# Substitutions in a minibinder against a PhoU domain-containing protein

The starting design was a 66-residue minibinder that set its first and third helices against a mostly helical surface of a PhoU domain-containing protein from an Acidobacteriota bacterium.

Target sequence: MDARTFAPGVDRTEVVEMSEQVVRMLLHVRQAFVRLDPASFEEARRLGRAVHLHGHALIDRLVSRTASRGAGVVEVDQDEVFIPMHLGRIADNIELLGLAIDRMVREGTPFTDRANREVRHLFDGVLEMLEGLRDALRTGNRTLVRYIQDAGKSCEAQANEYALFHEQRLIEGVCQPRSSSIYLAMLDHLKGVEWHARQVAEKLQPPIHIDGYS

Starting binder: SKDQEKLKEAVILIAKLFFKDIDKEEQEKIKDKVLKLLDELEEAGVPLPEDLKIVYDYIKEQKKNQ

All structures and binding outcomes here were computed, and none was measured.

On binder helix 1, K8 and I12 lay against the target loop spanning V74 to V76, while V11, A15, F18 and F19 covered a largely nonpolar patch around target I59, V81, P84 and M85. Just beyond that helix, binder K20 formed a salt bridge with target D60. On helix 3, D51 and L52 rested on target F82, and I54 on target W195. Binder D51 also made a hydrogen bond to target H86 and a salt bridge with target K203.

## Step 1: E5->D/I12->A

The E5->D/I12->A variant seemed, by prediction, to bind less strongly than the starting design. In helix 1, E5 had only grazed target G72, whereas I12 had packed against target V76. The variant could not be placed with confidence. Losing most of the isoleucine's nonpolar surface was the likelier cause, but the substitutions were not separated.

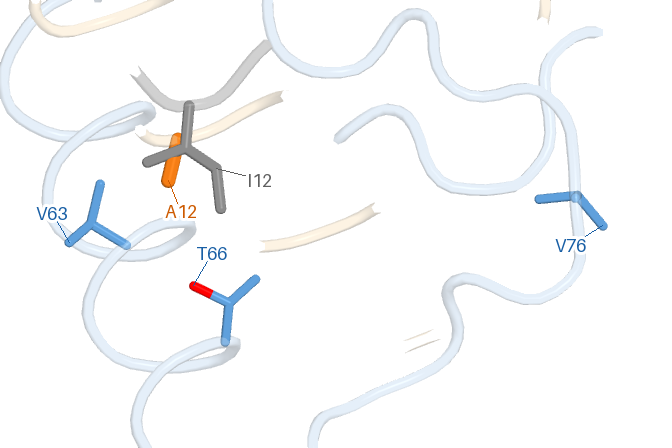
Binder I12->A near target V63, T66 and V76, with the old side chain gray, the new one orange and target residues blue. Each close-up shows one of several predicted models, with close polar atoms joined by dashes; the text counts only contacts that most of the models share.

## Step 2: A15->V

The predicted effect of A15->V was detrimental. The alanine's methyl group had fitted against target I59 and V81, and with valine no reliable binding mode emerged. I suspect that a branched side chain was too bulky where helix 1 came so close to the target.

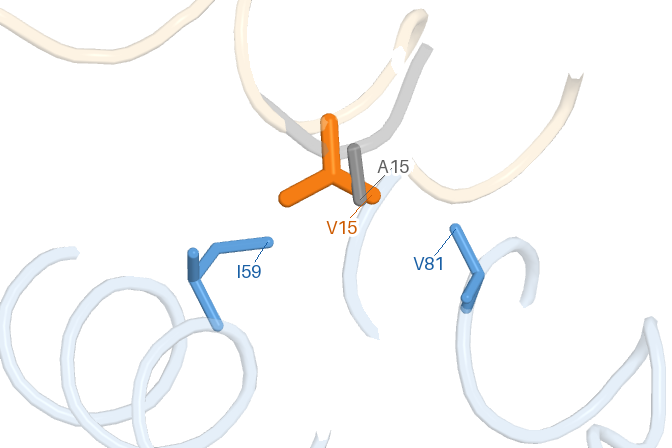
Binder A15->V laid onto the earlier design's pose, beside target I59 and V81.

## Step 3: D51->I

I'd call D51->I a predicted loss for binding, and the starting design stayed in place. Isoleucine might pack on target F82, but it could replace neither the hydrogen bond to target H86 nor the salt bridge with target K203. The variant's placement was uncertain, consistent with those polar contacts helping to locate helix 3.

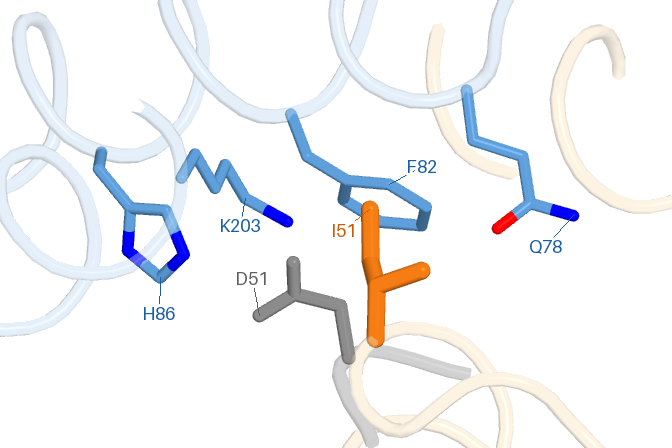
Binder D51->I laid onto the earlier design's pose, with target Q78, F82, H86 and K203.

## Step 4: K60->R

If tested, K60->R would be expected to come out level with the starting design. Neither side chain held a consistent target contact from this position in helix 3, and the charge was conserved. The lysine stayed.

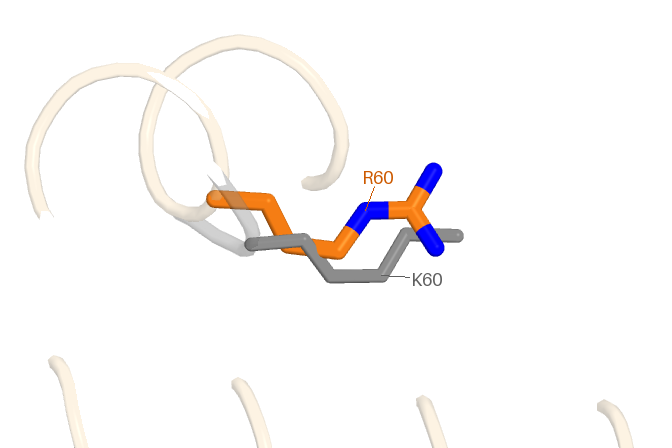
Binder K60->R, with no target residue close enough to be drawn.

## Step 5: E50->Q/L52->F

For E50->Q/L52->F, predicted binding moved sharply upward, and this became the best design so far. At the start of helix 3, E50 had lacked a steady partner, but the neutral glutamine hydrogen-bonded to target Q199. F52 kept the leucine's contact with target F82 and extended to target Q78, as a broad aromatic ring can.

Elsewhere in the binder, I14 now packed on target F82 and V55 on target M85, while P49 left target Q78. Both helices had apparently settled more closely around the target's F82 and M85, though neither substitution could be credited alone.

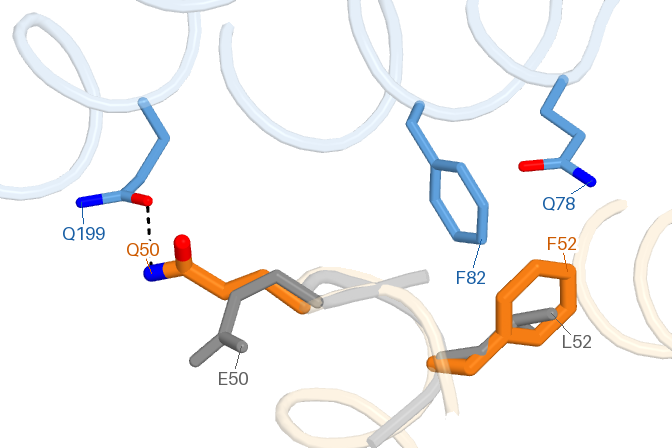
Binder E50->Q/L52->F with target Q78, F82 and Q199.

## Step 6: K8->Q/I54->E

The modelled K8->Q/I54->E variant seemed to bind about as strongly as the best design so far and was not kept. By now, binder K8 only brushed the target loop; glutamine packed on its E75 and V76 and hydrogen-bonded to the V76 backbone. Binder E54 lay on target W195, as the isoleucine had. Either both changes mattered little, or a gain at one offset a cost at the other.

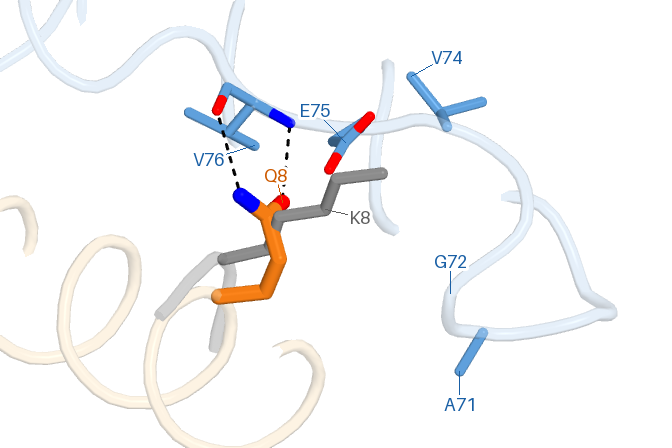
Binder K8->Q near target A71, G72, V74, E75 and V76.

## Step 7: I14->D/K16->R

The computed effect of I14->D/K16->R was strongly detrimental. Binder I14 had packed on target F82, whereas aspartate merely grazed target M85. Position 16 stayed marginal, with arginine just reaching target I59.

Helix 1 contacts also rearranged: F18 picked up target H52 and G88, but A15 lost target V81 and F19 lost its backbone hydrogen bond to target H56. A carboxylate would be a poor partner for an aromatic face, although the arginine may have shared the blame.

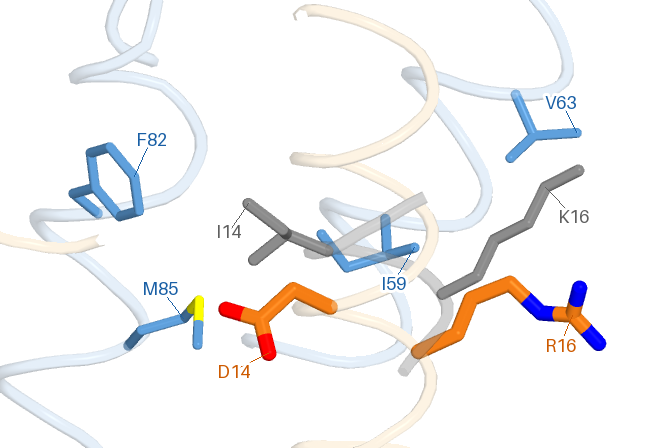
Binder I14->D/K16->R with target I59, V63, F82 and M85.

## Step 8: D51->L/F52->I

I'd call D51->L/F52->I a heavy loss in predicted binding. The pair removed both the carboxylate that engaged target H86 and K203 and the ring that covered target Q78 and F82, and no dependable placement was found. Binder D51 had sat near the like charge of target D79, but any relief from removing it was apparently outweighed.

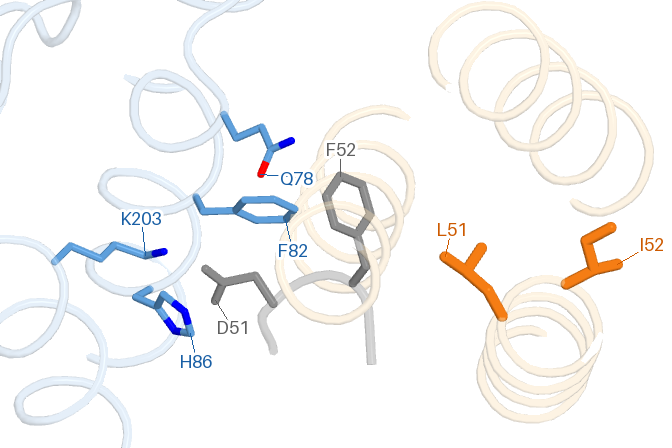
Binder D51->L/F52->I laid onto the earlier design's pose, with target Q78, F82, H86 and K203.

## Step 9: F18->M

In a test, F18->M would be expected to fall behind the best design so far. Methionine still packed on target M85 from helix 1, and binder K20 regained its salt bridge with target D60, so the contacts did not explain the decline. A rigid, flat ring may simply have covered this surface better than a flexible chain.

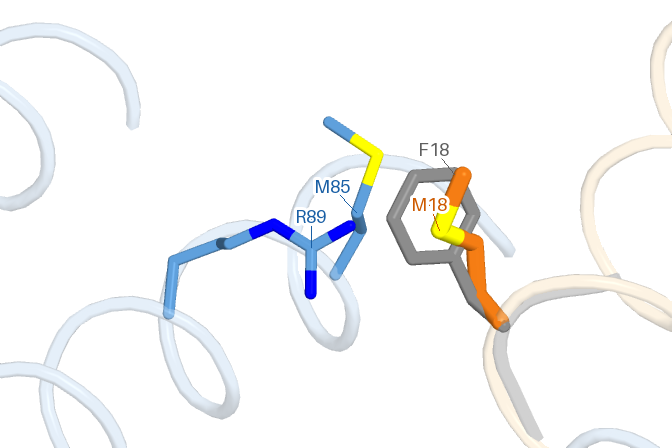
Binder F18->M beside target M85 and R89.

## Step 10: K16->R/D51->E

With K16->R/D51->E, predicted binding went steeply downward. Binder R16 again hardly reached target I59. E51 kept the bonds to target H86 and K203 and added packing on target M85, but on helix 1, V11 and I14 lost target F82 and A15 lost target V81.

The longer acid may have shifted the binder at helix 1's expense. However, K16->R was also present in step 7, where A15 lost the same contact, so I could not blame the glutamate alone.

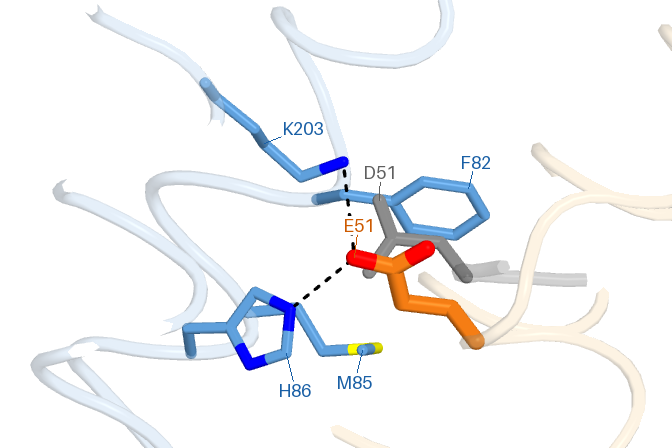
Binder D51->E with target F82, M85, H86 and K203.

## Step 11: L7->G/K16->L

The L7->G/K16->L variant seemed, in the prediction, to bind about as well as the best design so far. Glycine gave up the binder's faint touch on target Q78, while L16 packed properly on target I59 and binder I54 reached target Q199. The added packing may have been offset by glycine's poor helix-forming tendency. Neither substitution was kept.

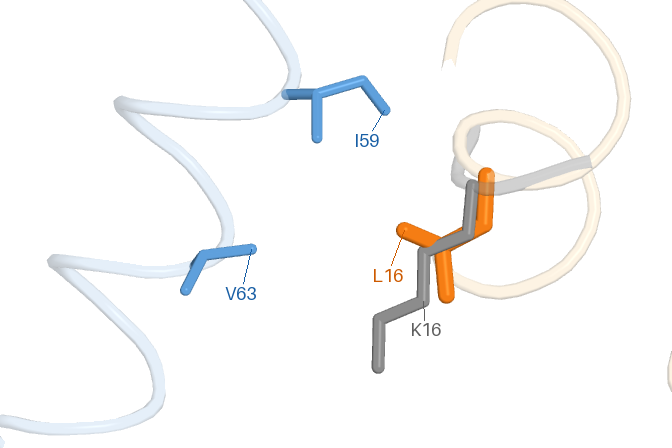
Binder K16->L near target I59 and V63.

## Step 12: L7->M

The predicted effect of L7->M was neutral. Methionine skimmed target Q78 just as leucine had, and binder V11 lost its contact with target F82 at no evident cost. Position 7 appeared peripheral, and leucine stayed.

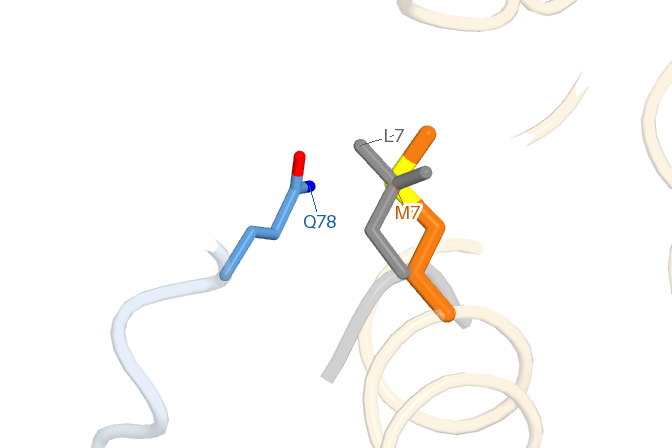
Binder L7->M next to target Q78.

## Step 13: I12->E/Y58->N

I'd call I12->E/Y58->N a large predicted setback. In the best design so far, I12 on helix 1 packed on target L62 and T66, and Y58 on helix 3 lay against target R89. Neither replacement held a steady contact, and binder V11 and V55 lost target F82 and M85, respectively. Stripping packing surface from both helices probably loosened the interface, though the shares were unknown.

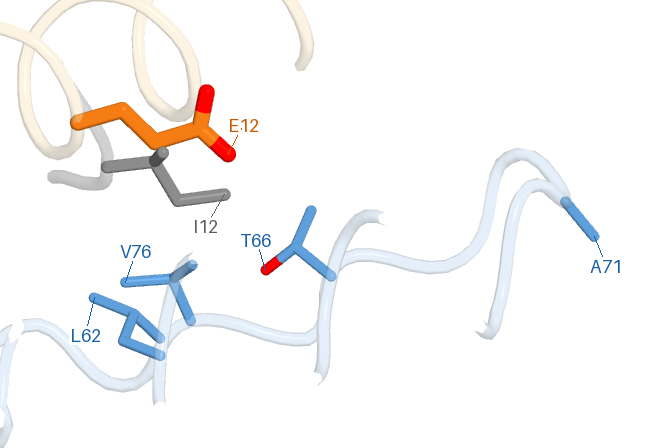
Binder I12->E with target L62, T66, A71 and V76.

## Step 14: E5->A/V55->A

If tested, E5->A/V55->A would be expected to trail the best design so far. Binder E5 had been marginal, but V55 had packed on target M85, and neither alanine kept a stable contact. Binder K20 gained contacts with target I59 and D60 without rescuing the variant. The missing valine methyl groups were the more plausible cause.

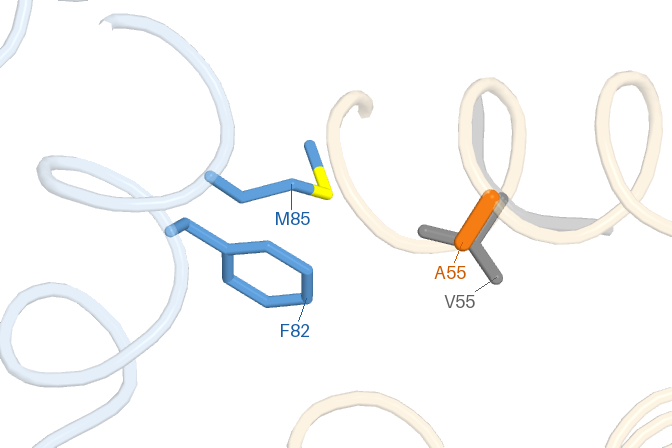
Binder V55->A near target F82 and M85.

## Step 15: I54->F

For I54->F, predicted binding moved upward, making this the new best design so far. Isoleucine had reached only target W195, whereas phenylalanine packed on target M85, R89, W195 and H196. The ring apparently filled room between target helices, among aromatic, sulfur-containing and guanidinium groups that all pack well against it.

Binder Q50 also gained target W195, and K20 engaged target I59 and D60, while V11 lost target F82.

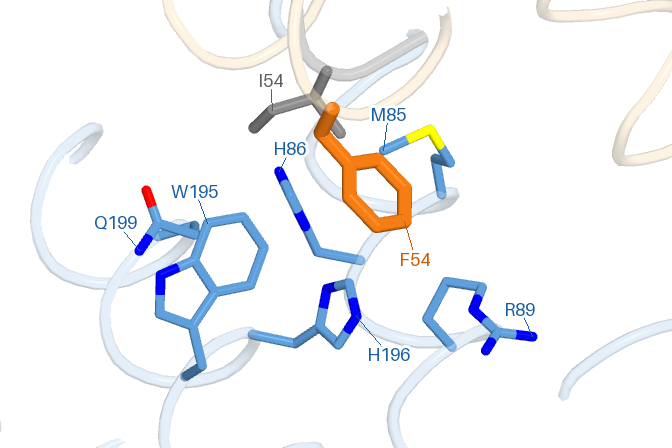
Binder I54->F among target M85, H86, R89, W195, H196 and Q199.

## Step 16: F54->Y

The F54->Y variant seemed, as modelled, to bind about as strongly as its parent. Tyrosine kept the packing on target M85, W195 and H196 and met target R89 through a hydrogen bond instead. The shared ring was probably what counted, with the new bond perhaps only repaying the hydroxyl's loss of water. Phenylalanine was retained.

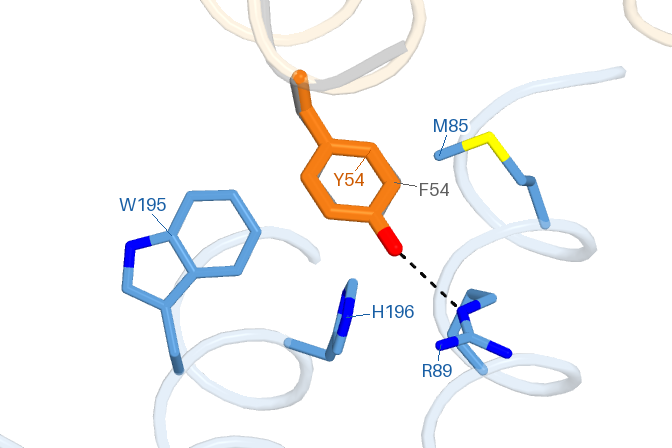
Binder F54->Y with target M85, R89, W195 and H196.

## Step 17: K20->A

The predicted effect of K20->A was favorable, and it was carried forward. In the loop after helix 1, lysine had packed on target I59 and paired with target D60; alanine only brushed I59. Binder V11 gained target V76, while A15 lost target I59.

These contacts did not readily explain the gain. The salt bridge had come and gone between designs and may have been worth less than the cost of holding a flexible lysine still.

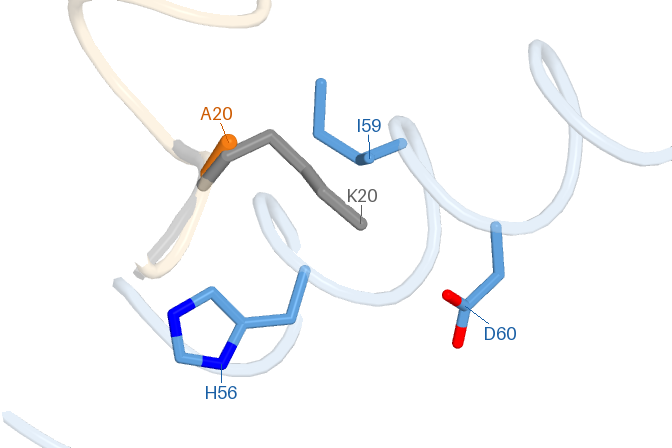
Binder K20->A near target H56, I59 and D60.

## The final design

The best design overall carried K20->A/E50->Q/L52->F/I54->F. It had a confidently modelled interface and was predicted to bind far better than the start.

Final binder: SKDQEKLKEAVILIAKLFFADIDKEEQEKIKDKVLKLLDELEEAGVPLPQDFKFVYDYIKEQKKNQ

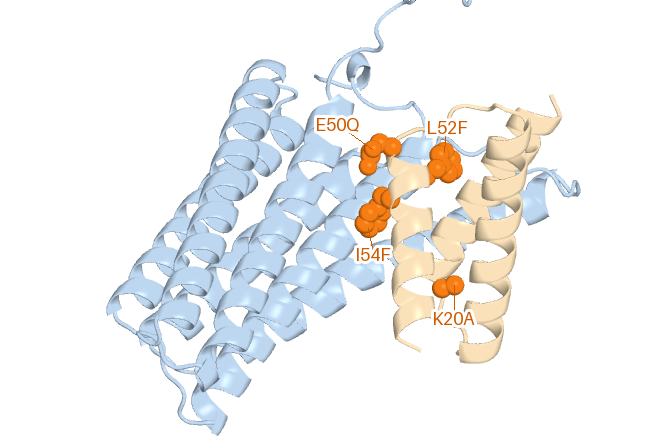
The final complex, with the target pale blue, the binder pale orange and side chains that differ from the start as orange spheres.

## What this target wants from a binder

The predictions favored nonpolar packing from both helices around target V81, F82 and M85. On binder helix 1, that meant a small alanine at 15, isoleucines at 12 and 14, and phenylalanine over methionine at 18. Binder V11 and F19 also carried the interface but were never varied.

On helix 3, they favored an aromatic ring at 54, either phenylalanine or tyrosine, against target M85, R89, W195 and H196. Binder F52 covered target Q78 and F82, though it arrived together with Q50, which held no prominent contact in the final model. V55 and Y58 appeared worth keeping against target M85 and R89. The main polar anchor was binder D51, facing target H86 and K203, and every variant that replaced it fared worse.

The predictions argued against bulk at binder position 15 and a hydrophobic residue at 51. On the less certain evidence of paired substitutions, they also disfavored acids at 12 or 14, arginine at 16, and smaller side chains at 12, 55 or 58. Positions 7 and 60 tolerated the changes tried. Extra polar bonds did not guarantee better predicted binding, and at position 20 alanine was preferred to a salt-bridging lysine.